The target was the YjcQ protein from Bacillota.

Target sequence: MNRKKIIYSILKEVQEGNEPKAVDYELSQGEFADIAQIIKDEGLLSNVAIAGGRIVWLNASKITLKGIEYLEQNSPLSKTYRGLKEVRDWLKL

Starting nanobody, numbered sequentially along its chain: QVQLQESGGGLVQPGGSLRLSCAASGSDSRFVFMGWYRQDPGKGRELVALILDDGEIYYAGSVKGRFTISRDNAKNTVYLEMSSLKPEDTAVYYCNAIVLGPDNNIEEFWGQGTQVTVSS

The structures and binding outcomes below are all predictions, with no experimental measurements behind them.

## Round 1: I106->L

With I106->L in place in CDR3, the binder was predicted to roughly match its parent, the starting design. Both residues made a backbone hydrogen bond to target N47 and rested against target N47 and A49. Leucine is an isomer of isoleucine, and moving the branch point apparently mattered little here. The parent kept I106.

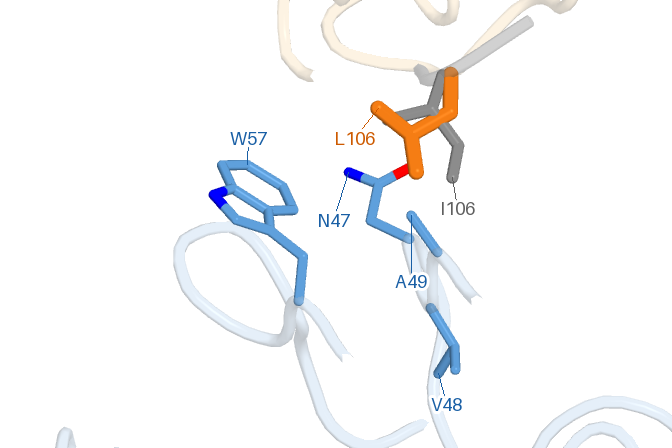
The I106->L edit, with the old side chain in gray, the new one in orange, and target N47, V48, A49 and W57 in blue. These views use one predicted model apiece and draw its polar contacts as dashes; the discussion ignores those that don't recur across predictions.

## Round 2: V32->T

What V32->T did in CDR1 was sharply reduce predicted binding. Valine had leaned on target W57, whereas the threonine variant could not be placed reliably on the target, leaving no new contacts to interpret. Threonine has nearly the shape of valine but trades a methyl for a hydroxyl, so the position may need a nonpolar surface. The edit was dropped.

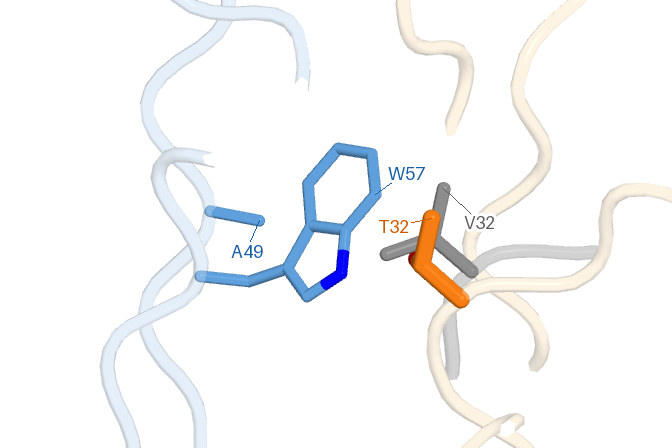
The V32->T edit, shown with target A49 and W57.

## Round 3: V32->F

Given V32->F, the variant was expected to fall far short of the parent in binding. Phenylalanine still touched target W57, but binder D53 lost its hydrogen bond to that tryptophan, and binder F33 lost contact with target I50. The larger ring probably disturbed its neighbours. Together with the threonine result, this suggested a position that should be both small and nonpolar, and V32 stayed.

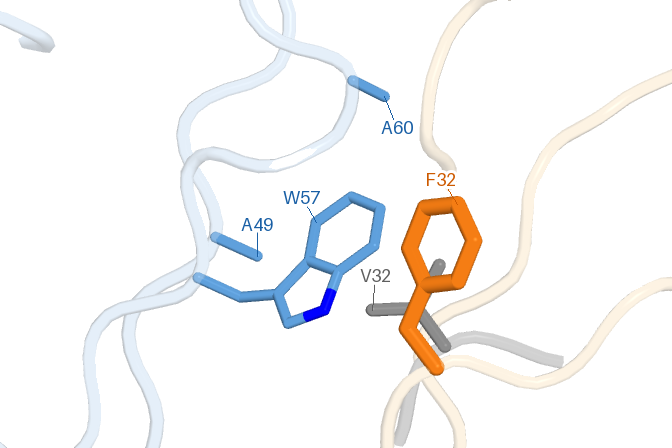
The V32->F edit, shown with target A49, W57 and A60.

## Round 4: L52->R

In the L52->R variant, predicted recognition of the target was better. This CDR2 leucine had touched only target I55. Arginine lay against target I55 and W57, formed a salt bridge with target E19 and hydrogen-bonded to the backbone of target V56. Its long stem and charged tip seemed to suit this mixed surface, despite the nearby positive charge of target K21.

Elsewhere, binder D54 gained a salt bridge with target K21, binder E56 a hydrogen bond to target Q29, and binder F33 a contact with target V56. In exchange, F33 left target I50, binder I98 left target A49, and binder I106 lost its backbone bond to target N47. The R52 variant became the parent.

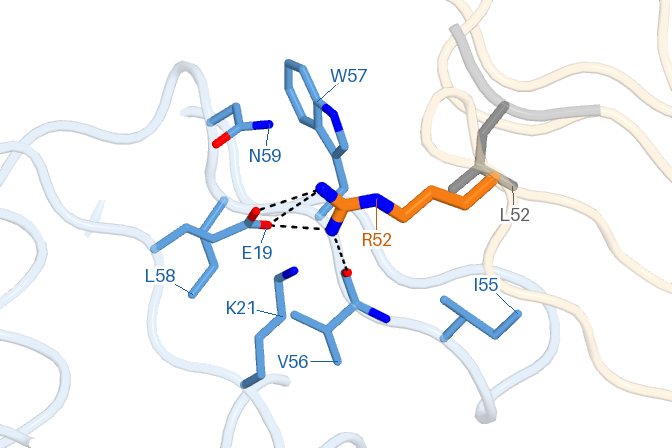
The L52->R edit among target residues including E19, K21, I55, V56 and W57.

## Round 5: Y58->V

Computed binding to the target, given Y58->V in CDR2, dropped. Tyrosine had lain against target R54 and I55 and hydrogen-bonded to R54. Valine touched both but lacked that bond, and binder E56 lost contact with target I55. New hydrogen bonds, from binder Y37 to the target G52 backbone and from the binder Y59 backbone to target R54, apparently did not compensate. The parent kept Y58.

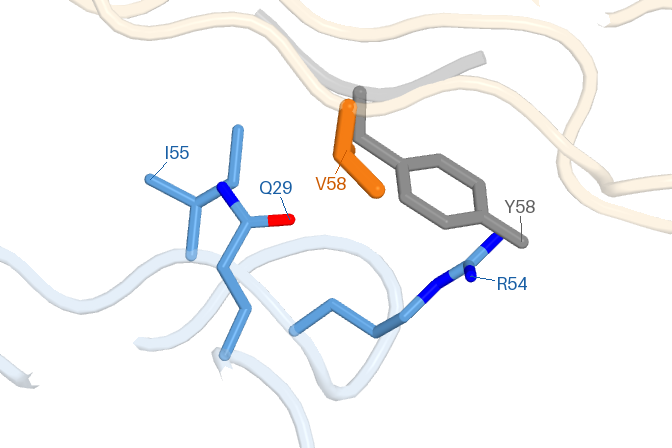
The Y58->V edit, shown with target Q29, R54 and I55.

## Round 6: R52->F

With R52->F in place, the binder was predicted to underperform the parent by a wide margin. Phenylalanine still met target I55 and W57, but could supply neither the salt bridge to target E19 nor the hydrogen bond to target V56. The binder shifted on the target, and its F33 lost target I55, V56 and W57, although binder L47 gained target A51 and binder I106 regained its bond to target N47. Arginine's polar contacts may have helped fix the orientation, and R52 stayed.

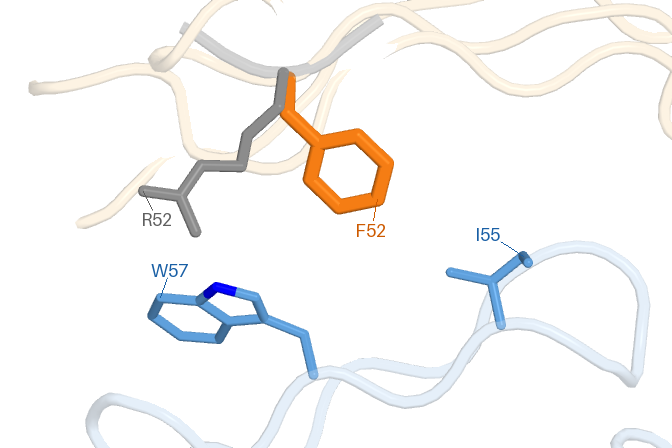
The R52->F edit with target I55 and W57, the old binder superimposed on the new pose.

## Round 7: Y58->F

What Y58->F did was leave predicted binding about as it was. Removing the hydroxyl cost the hydrogen bond to target R54, while the ring still covered target R54 and I55. This helped explain round 5: both replacements lost that bond, but only valine fared worse, so the aromatic ring was probably the useful part. The parent was unchanged.

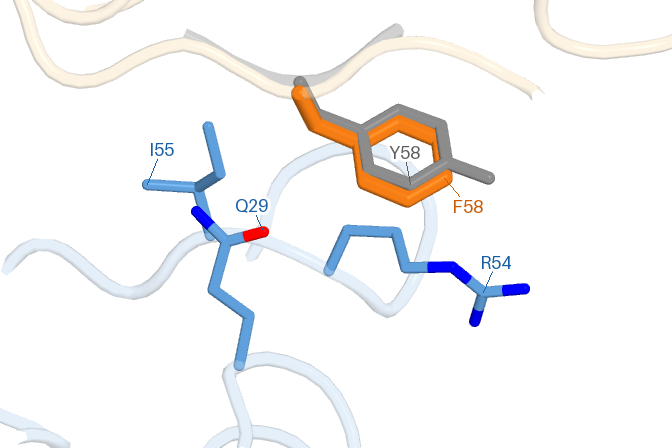
The Y58->F edit, shown with target Q29, R54 and I55.

## Round 8: I98->W

Given I98->W in CDR3, the variant was expected to surpass the parent in binding. The parent's isoleucine reached only target A51, while tryptophan spread across target A49, I50 and A51. Alanines leave room above a strand, and the broad indole ring plausibly filled it, outweighing the lost contact between binder I106 and target A49. W98 was carried forward alongside R52.

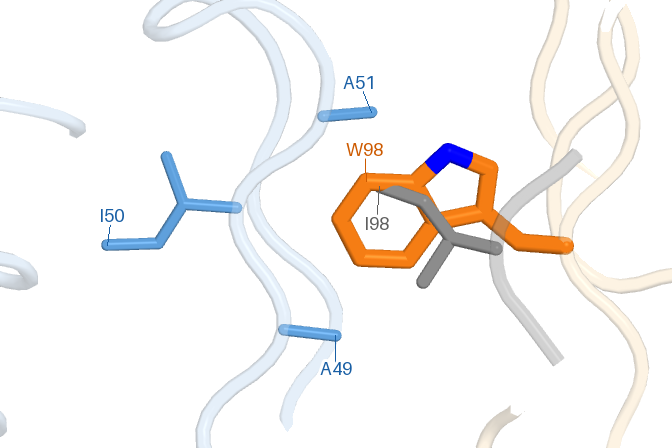
The I98->W edit, shown with target A49, I50 and A51.

## Round 9: I57->Q

In the I57->Q variant, modelled recognition of the target was essentially intact. This CDR2 residue hydrogen-bonded to target Q29 through its own backbone, before and after the edit. A main-chain contact can survive a considerable change of side chain, which probably explained the tolerance. The parent retained I57.

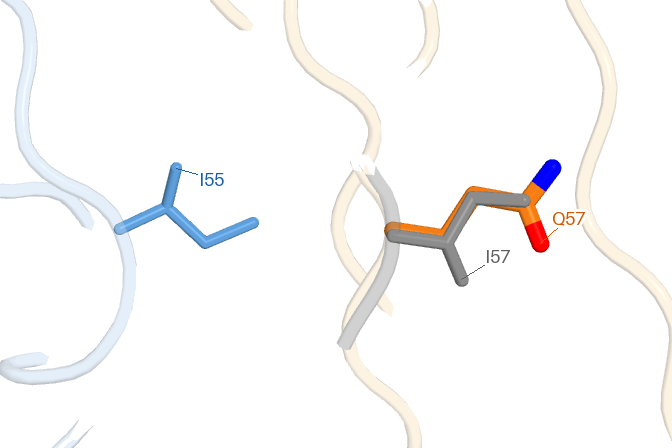
The I57->Q edit, shown with target I55.

## Round 10: D54->Q

Predicted binding, given D54->Q in CDR2, dropped steeply. Aspartate had formed a salt bridge with target K21, whereas neutral glutamine only grazed target E19, K21 and N59. Losing the charge pair was the likely cause. Because that lysine also sat near binder R52, the aspartate may have eased repulsion between the two positive groups. D54 stayed.

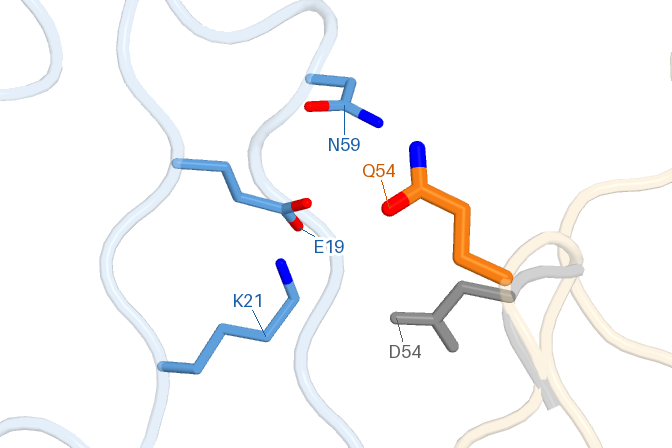
The D54->Q edit, shown with target E19, K21 and N59.

## Round 11: W98->V

With W98->V in place, the binder was predicted to do far worse than the parent. Tryptophan had covered target A49, I50 and A51, but valine made no lasting contact, and a gain between binder L100 and target A60 did not rescue it. Valine, isoleucine and tryptophan are all hydrophobic, so reach and surface area seemed to be what separated them here. The parent kept W98.

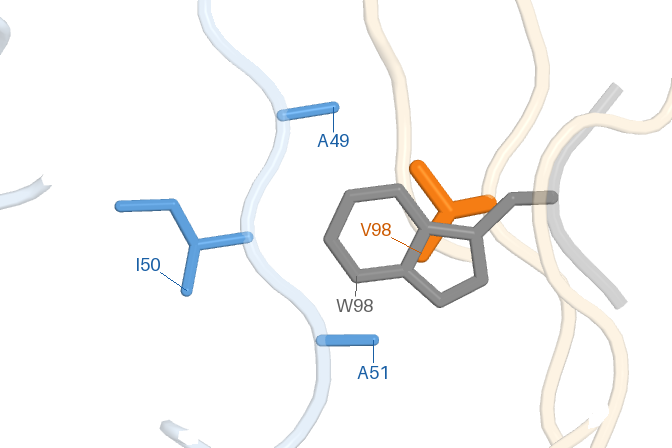
The W98->V edit, shown with target A49, I50 and A51.

## Round 12: R52->E

What R52->E did was greatly reduce computed binding. Of arginine's contacts, only a faint brush with target W57 remained, and the reversed charge probably repelled target E19. The losses spread along CDR2, where binder D53, D54 and E56 gave up their polar links to target W57, K21 and Q29, respectively. Binder Y37 gained a bond to the target G52 backbone and binder I106 re-engaged target N47, but these were evidently too little. The edit was discarded.

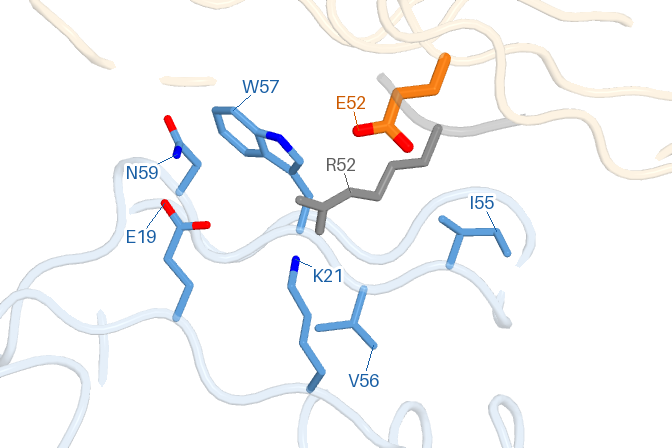
The R52->E edit among target residues including E19, K21, I55, V56 and W57.

## Round 13: R52->L

Given R52->L, which restored the starting residue, the variant was expected to bind far more weakly than the parent. Leucine now found no consistent contact, even with target I55. The same three CDR2 links vanished as with glutamate, and the same gains appeared at binder Y37 and I106. Since a neutral residue did this too, repulsion alone seemed an insufficient explanation, and arginine probably helped hold its neighbours against the target. R52 remained.

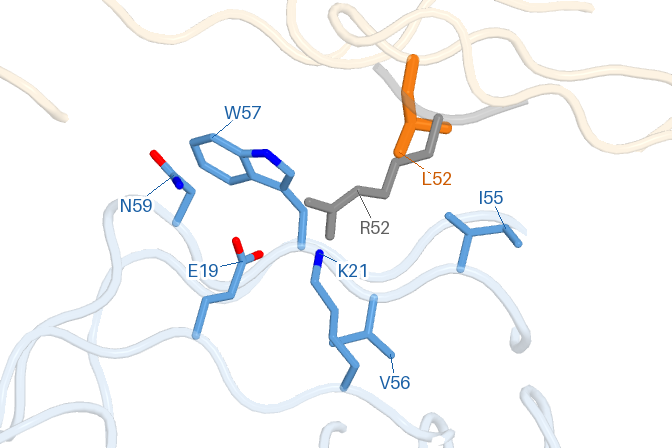
The R52->L edit among target residues including E19, K21, I55, V56 and W57.

## Round 14: E56->D

In the E56->D variant, predicted recognition of the target was poorer. This CDR2 glutamate had hydrogen-bonded to target Q29 and rested on target I55. Aspartate, one methylene shorter, exchanged both for a salt bridge with target K21. That lysine already had a partner in binder D54, so a second may have been worth less than the contacts surrendered. The parent kept E56.

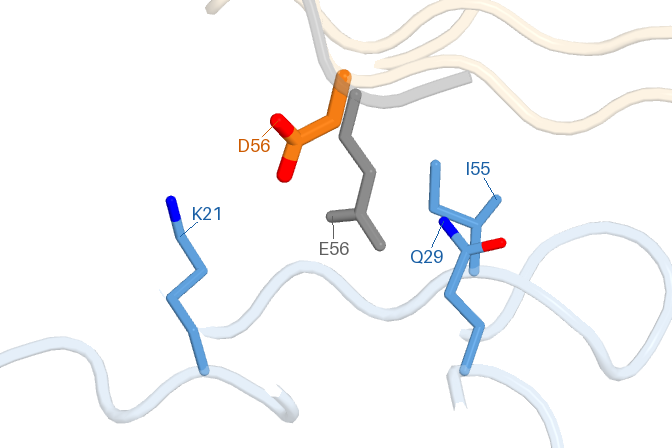
The E56->D edit, shown with target K21, Q29 and I55.

## Round 15: F33->I

Modelled binding, given F33->I in CDR1, rose. Isoleucine kept phenylalanine's contacts with target A51, I55 and W57 but gave up target A49 and V56, so its own contacts did not explain the gain. Elsewhere, binder Y37 hydrogen-bonded to the target G52 backbone, binder L100 met target A60, and binder I106 recovered its backbone bond to target N47. The smaller side chain may have let the surrounding surfaces settle together. This variant became the parent.

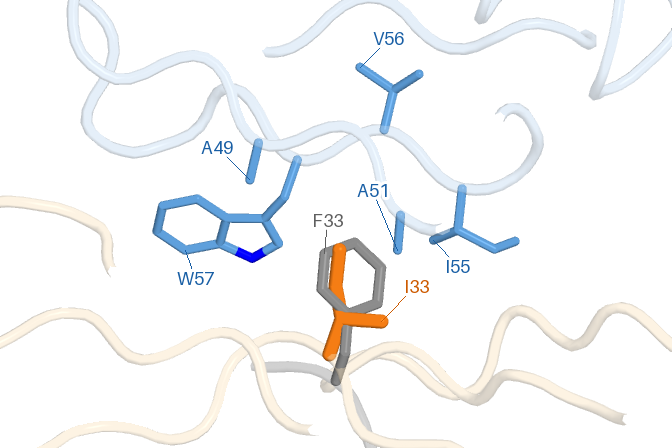
The F33->I edit, shown with target A49, A51, I55, V56 and W57.

## Round 16: N105->H

With N105->H in place in CDR3, the binder was predicted to bind about as well as the parent. Asparagine and histidine each only skimmed target N47, so there was probably little to lose or gain in the exchange. The edit was not carried forward.

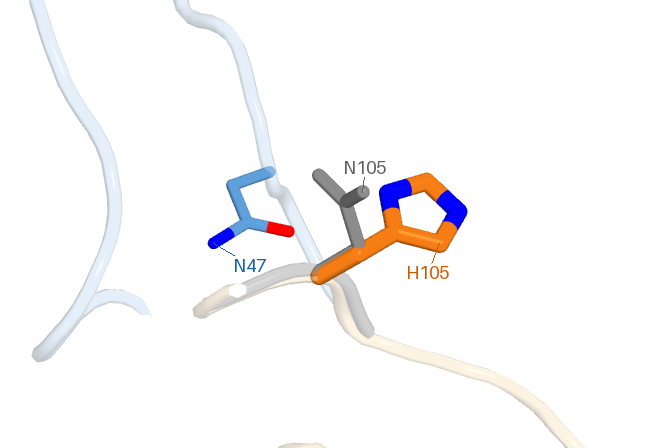
The N105->H edit, shown with target N47.

## The best design and what the target wanted

The best design came from round 15 and combined F33->I, L52->R and I98->W. It was predicted to bind far better than the starting nanobody, with a confidently modelled interface.

Final sequence: QVQLQESGGGLVQPGGSLRLSCAASGSDSRFVIMGWYRQDPGKGRELVALIRDDGEIYYAGSVKGRFTISRDNAKNTVYLEMSSLKPEDTAVYYCNAWVLGPDNNIEEFWGQGTQVTVSS

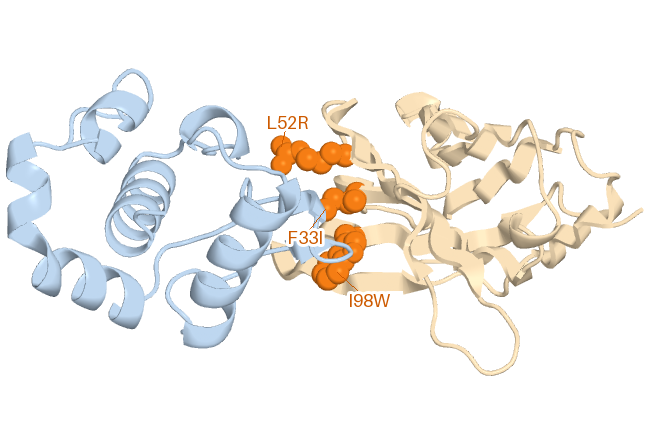
The whole final complex, with the target in pale blue, the binder in pale orange, and the side chains changed by F33->I, L52->R and I98->W as orange spheres.

The predictions favored a binder that covered the target's strand residues A49 to A51, I55 and W57 with nonpolar side chains of well-matched size: a small valine at binder position 32, isoleucine over phenylalanine at 33, an aromatic ring at 58 and a broad tryptophan at 98. Beside that patch, they favored a charged CDR2, with arginine at 52 for target E19 and the V56 backbone, aspartate at 54 for target K21, and glutamate at 56 to reach target Q29.

The edits tried at binder positions 57, 105 and 106 made little predicted difference. The predictions argued against adding polarity or bulk at 32, replacing the arginine at 52, neutralizing 54, shortening 56, or cutting the rings at 58 and 98 down to valine.